Scientist: Which surface of the target does this binder cover?

Colleague: The target is a response regulatory domain-containing protein, and the binder, an 87-residue helical minibinder, lies across one of its helices and the neighbouring loops. All structures and binding outcomes here are computed, not measured.

Scientist: The target sequence is: MEPEKRPIILIAEDDESNYLLLFALLKRDYQIIHAHDGIEAIQLFKNFPPDAILMDIKMPHMDGLTAMQTIREIDHDIPIIVVSAYAYEQDKQTAYSCGCNAYIMKPVDAKKLTSTISLLLSIKEHHISIH

The starting binder, our first working design, is: MSRLEELEEMEEAVKKVIDALQRPAGRIGYGIAKALLEDDLSEEERDFLISLQRRNSQEFGKPFNVLRGIVKELRELMEEERRRERQ

Predicted complex (target, then binder):
Amino acid sequence: MEPEKRPIILIAEDDESNYLLLFALLKRDYQIIHAHDGIEAIQLFKNFPPDAILMDIKMPHMDGLTAMQTIREIDHDIPIIVVSAYAYEQDKQTAYSCGCNAYIMKPVDAKKLTSTISLLLSIKEHHISIH
Amino acid sequence: MSRLEELEEMEEAVKKVIDALQRPAGRIGYGIAKALLEDDLSEEERDFLISLQRRNSQEFGKPFNVLRGIVKELRELMEEERRRERQ
């Protein structure tokens, strides 16, 4: 619908199969940047700021919680969606305390994923436009 | 073996079952992703593949939620046991 100005989504995911599914679900509506671990996620965020981030928690070298905390020291407002296989309530509360805006359990539901991204981008855009 | 060690072993066993179930869910998701990326995919074919992906998520989500609930209960029991040991 908006082909010239597709929002940029940074996907931090180390597993090729998990990444491929997210890419396949989102590529029509979004430009996709792929980070393979938390260190790369921070580097790509700094050099090519996305409009939103999908952050897997379990990644090599640096986990997603640590990466998210680092990003939050730089950008308080960017939407961050955590994607995790472990959605025990304590894990979700930890992710929110580290700065995520939403928490999605694996296996990912396509409609929940896309509606969550759309909602968070809509909130960010209206906030910026009002000010 | 202490009560806490028994609970920790039970939690690890349940987590192994969760991990084992992720493999078939992941294989189905990977197949759906490859199909979604085919050239010249019609909207009808895409809608079908999305519905299949959602069904895969929903059907695997049910046993995952049960197993995650068991992990939650085991973690609560371990917290109680740690509290008793601190006295």

Suppose V66I is present in the binder's second helix, where V66 has no steady target contact. Does binding suffer?

Colleague: No, it is predicted to be about as good as before. Isoleucine finds no lasting contact either, which probably explains the indifference. V66 stays.

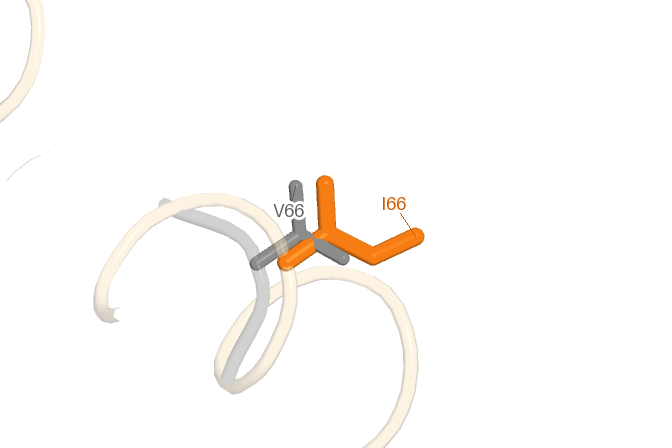
V66I, with the old side chain gray and the new one orange; target residues, blue in other close-ups, are too distant to appear. Only one of the repeated predictions is pictured each time, with dashes for its possible hydrogen bonds; the text counts only contacts that most of the models share.

Scientist: Binder L36 rests on target A24, while binder R54 touches target D109 and K111, forming a salt bridge with D109. L36I with R54P: gain, loss, or wash?

Colleague: A large predicted loss, with no reliable placement of the binder. Proline cannot make the salt bridge and probably distorts the second helix, but the substitutions' effects cannot be separated.

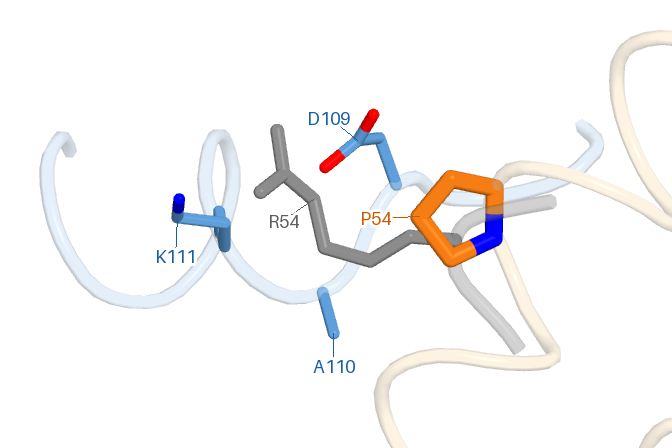
R54P with target D109, A110 and K111.

Scientist: K72, in the binder's second helix, leans on target Y88. Is the K72R mutant worse than the working design?

Colleague: No, it is predicted to be equivalent. Arginine keeps the charge but has no steady target contact, suggesting that the lysine's packing contributes little. K72 stays.

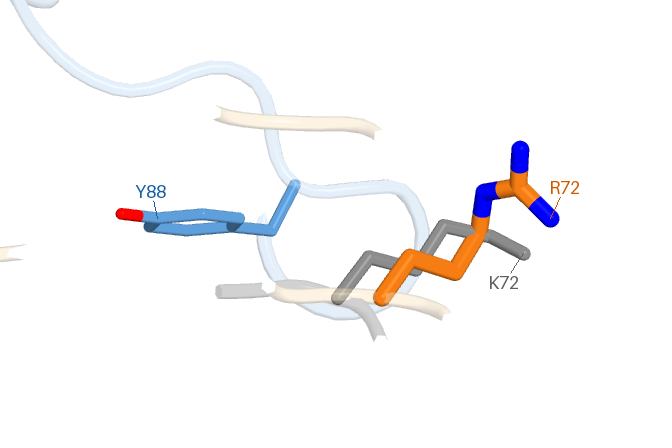
K72R beside target Y88.

Scientist: On the same helix, S57 sits against target P107 and hydrogen-bonds to its backbone. Summarise the consequence of S57D.

Colleague: Sharply reduced binding is predicted, and no convincing complex emerges. Aspartate may be too large here, and its charge may be unwelcome near target D109.

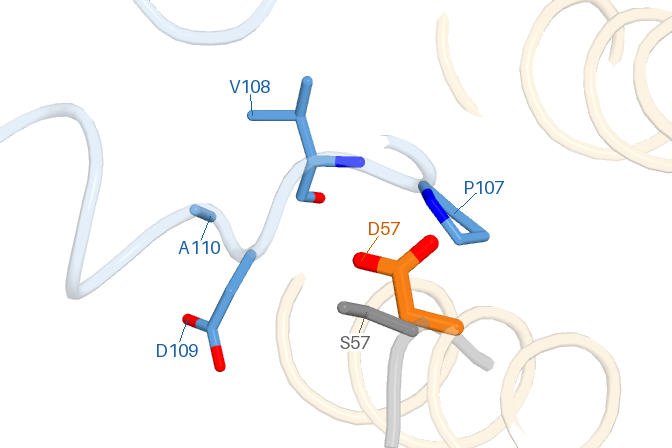
S57D with target P107, V108, D109 and A110.

Scientist: In the binder's first helix, A33 touches target L20 and L21, and L37 touches target L20, F23, A24 and K27. Is A33M with L37I likely to be harmful?

Colleague: Yes, the prediction is severe harm, with the binder's position left uncertain. Longer methionine or beta-branched isoleucine could spoil the close fit between helices; either or both may be responsible.

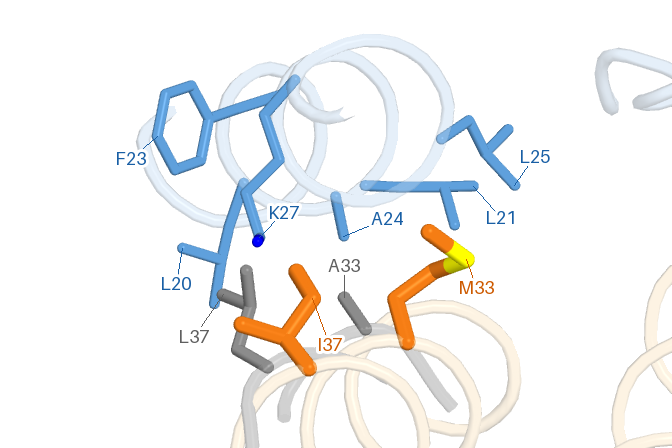
A33M and L37I laid onto the earlier design's pose, with target L20, L21, F23, A24, L25 and K27.

Scientist: A25, also in the first helix, has no consistent target contact. Is the A25R mutant a weaker or stronger partner?

Colleague: Much weaker, it appears from the prediction, which yields no dependable bound arrangement. A long, charged arginine may not fit beside the target loop around P107.

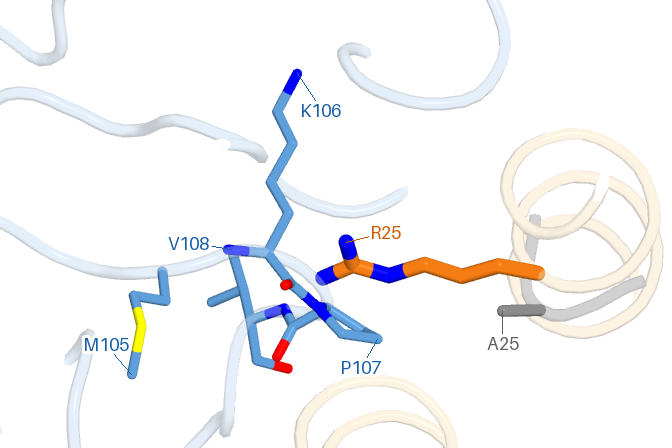
A25R laid onto the earlier design's pose, with target M105, K106, P107 and V108.

Scientist: N65, in the binder's second helix, only grazes target M105. With N65W, would this become a poorer binder?

Colleague: Yes, a poorer one is predicted. Despite its size, tryptophan establishes no steady contact, so its extra hydrophobic surface apparently buys nothing.

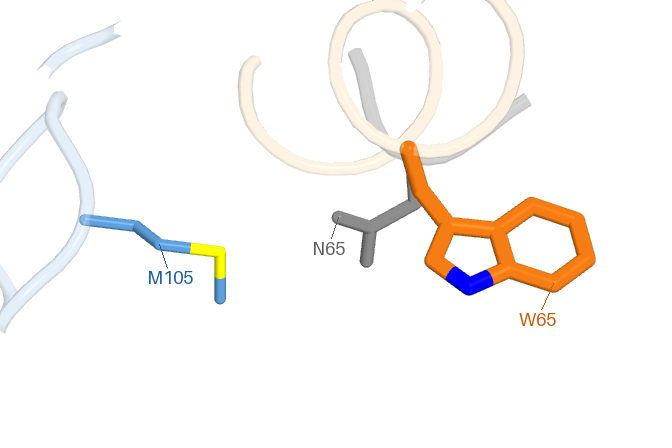
N65W near target M105.

Scientist: And N65V, replacing that same lightly touching asparagine: gain, loss, or wash?

Colleague: A predicted loss. Valine makes no lasting contact, although binder I50 now meets target A110. Both large and small hydrophobic replacements fare worse, so the position may prefer a polar residue, but the contacts don't explain why.

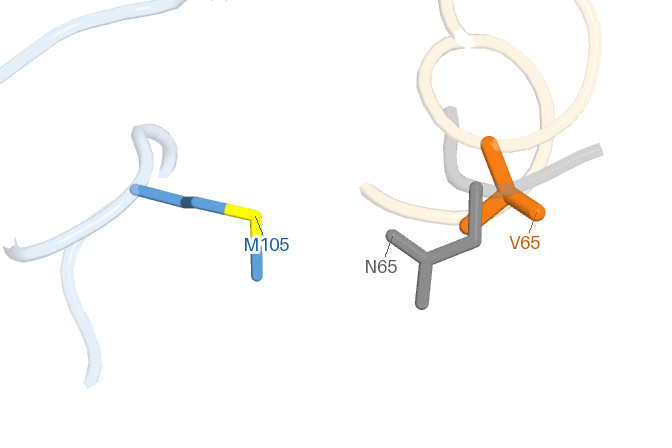
N65V near target M105.

Scientist: Back to binder L36, which rests on target A24. Is the L36Y mutant worse at binding than the working design?

Colleague: No, the predictions put them about level. Tyrosine reaches target L25 instead. Binder I18 gains target Y86, and binder Q22 gains target A85 and a hydrogen bond to K106. Meanwhile, binder Y30 loses target S17, and binder A33 loses target L20 and L21. These changes may cancel out. The starting sequence remains the working design.

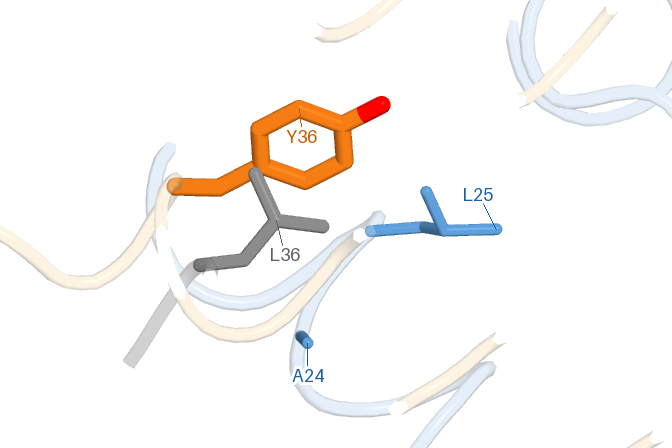
L36Y with target A24 and L25.

Scientist: What is the binding consequence of S57L, replacing the binder serine that hydrogen-bonds to the backbone of target P107?

Colleague: Greatly reduced predicted binding, with no trustworthy docking position. Leucine is uncharged yet shares aspartate's fate, which points to limited room.

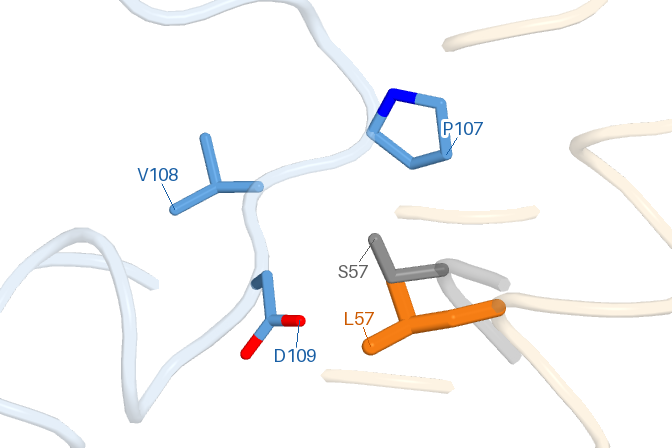
S57L with target P107, V108 and D109.

Scientist: In the binder's second helix, R46 lies against target R28, positive beside positive, and S57 touches target P107. Is R46H with S57A likely to be harmful?

Colleague: No, it is predicted to be beneficial. Histidine packs against target R28 and hydrogen-bonds to it. Alanine gives up the backbone hydrogen bond but nestles against target P107 and D109, and binder I18 picks up target Y88. Relief of charge repulsion and a snug alanine are both plausible reasons, though neither is isolated. Both substitutions enter the working design.

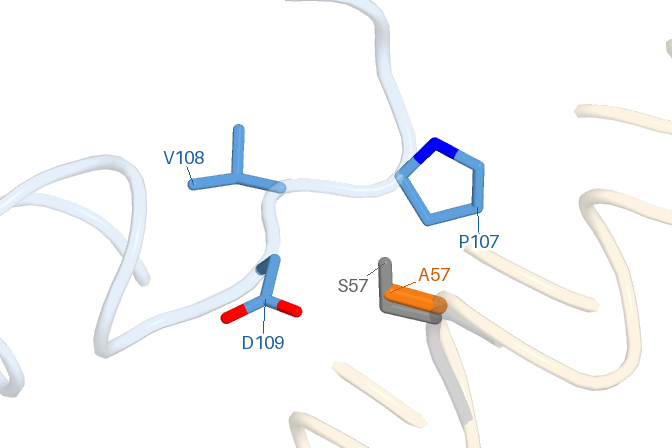
S57A with target P107, V108 and D109.

Scientist: In the binder's first helix, K34 just brushes target L20, and L36 covers target A24. Does K34R with L36E make a weaker or stronger partner?

Colleague: Far weaker, as modelled. Arginine has no steady contact, while glutamate forms a salt bridge with target R28 and a backbone hydrogen bond with target K27. Binder K15 and D19 gain contacts with target Y86 and K58, respectively, but binder I18, Y30 and A33 lose theirs with target Y88, S17 and L20. Lost packing may outweigh the new polar pairings, though neither substitution can be blamed alone.

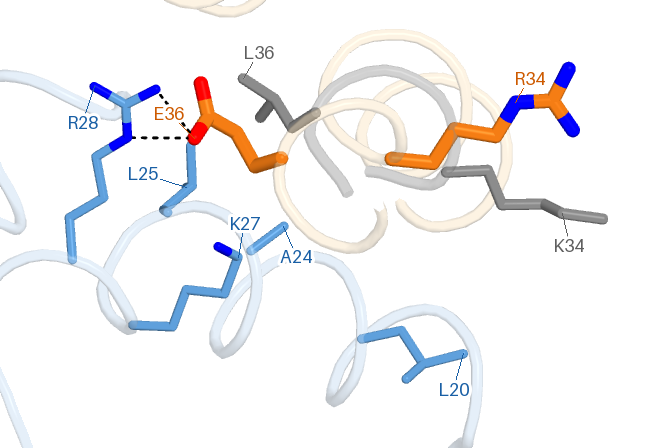
K34R and L36E with target L20, A24, L25, K27 and R28.

Scientist: R68, in the binder's second helix, hydrogen-bonds to the backbone of target A85 and lies against target A87, Y88 and M105. Suppose R68F is present. Is this a poorer binder?

Colleague: No, a better one is predicted. Phenylalanine keeps those packing partners and adds target Y86. Binder Q22 now hydrogen-bonds to the backbone of target A85, and binder F64 meets target M105. An aromatic ring probably suits this largely hydrophobic patch better than a charged group. R68F joins the working design.

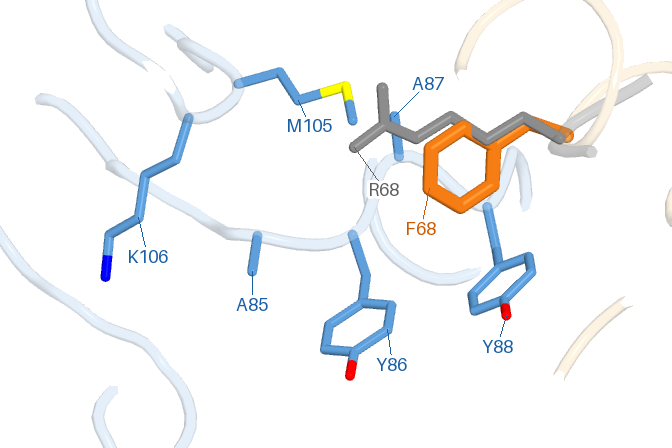
R68F with target A85, Y86, A87, Y88, M105 and K106.

Scientist: Binder A33 sits against target L20 and L21. Quick check on A33S: gain, loss, or wash?

Colleague: A large predicted loss. Serine still touches both leucines, and binder Q53 gains packing and a backbone hydrogen bond at target A110, so the contacts alone don't explain it. Burying a hydroxyl against hydrophobic side chains may be the cost.

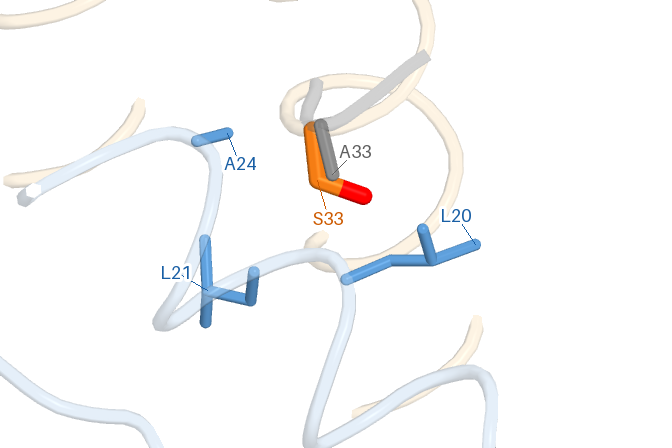
A33S with target L20, L21 and A24.

Scientist: Binder D39, in a loop, has no steady target contact, and binder H46 leans on target R28. Is the mutant with D39E and H46Y worse than the working design?

Colleague: No, its predicted binding is equivalent. Glutamate likewise finds no partner, and tyrosine rests on target R28, suggesting that either ring can serve there. Neither substitution is carried forward.

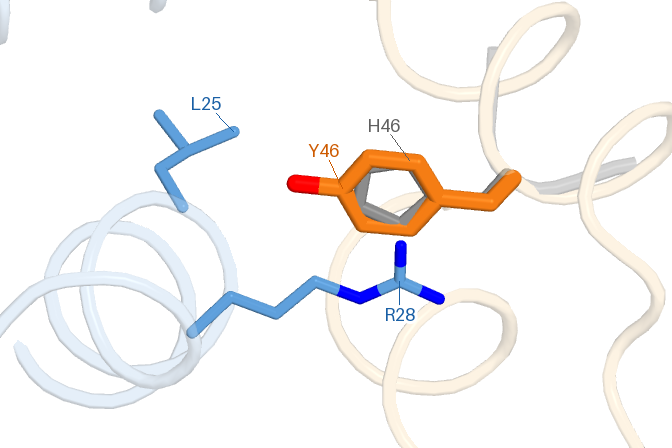
H46Y with target L25 and R28.

Scientist: Summarise the consequence of A33T, at the binder alanine facing target L20 and L21.

Colleague: Binding is predicted to fall steeply. Threonine keeps both contacts, but binder I18, Y30 and A57 lose target Y88, L20 and D109, respectively. Binder R54 also approaches the like-charged target K111. A new salt bridge from binder D19 to target K58 and a hydrogen bond from binder Q53 to the backbone of target A110 apparently don't compensate. As with serine, a hydroxyl probably suits this spot badly, and branching may add crowding.

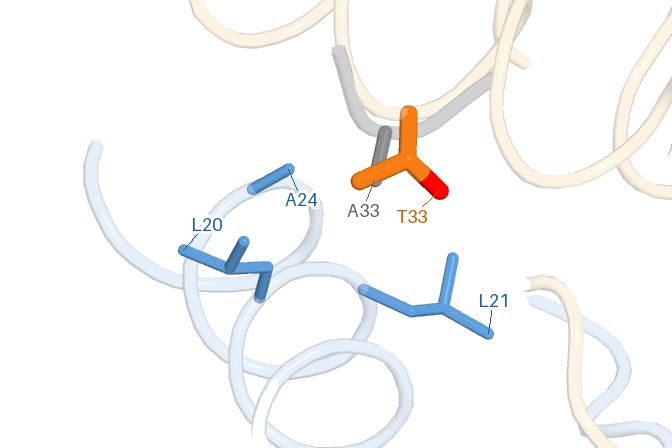
A33T with target L20, L21 and A24.

Scientist: Which design is best overall?

Colleague: The one carrying R46H, S57A and R68F. It is predicted to bind far better than the start, with a confidently modelled interface.

Its sequence is: MSRLEELEEMEEAVKKVIDALQRPAGRIGYGIAKALLEDDLSEEEHDFLISLQRRNAQEFGKPFNVLFGIVKELRELMEEERRRERQ

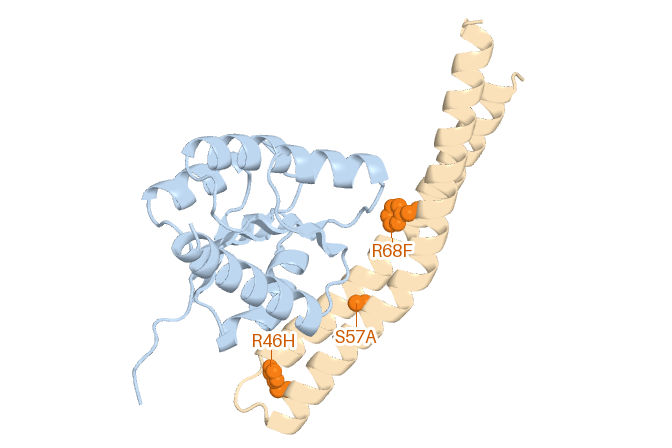
The whole final complex, with the target pale blue, the binder pale orange and side chains that differ from the start as orange spheres.

Scientist: So what does this target want from a binder?

Colleague: The predictions favor close, mostly hydrophobic packing. Binder Y30, A33, L36 and L37 cover the target helix around L20 and A24, with small, nonpolar alanine preferred at binder position 33. Target P107 calls for small side chains at binder positions 25 and 57. The target patch of Y86, A87, Y88 and M105 favors phenylalanine over arginine at binder position 68.

Polar contacts surround this packing. Binder E43 and R54 form salt bridges with target R28 and D109, and binder Q22 and Q53 hydrogen-bond to the target backbone. Histidine and tyrosine serve about equally at binder position 46, beside target R28.

The predictions argue against bulky or charged residues at binder positions 25 and 57, hydroxyls at 33, and hydrophobic replacements at 65. Proline at binder position 54 and glutamate at 36 are also suspect, although each appears only alongside another substitution.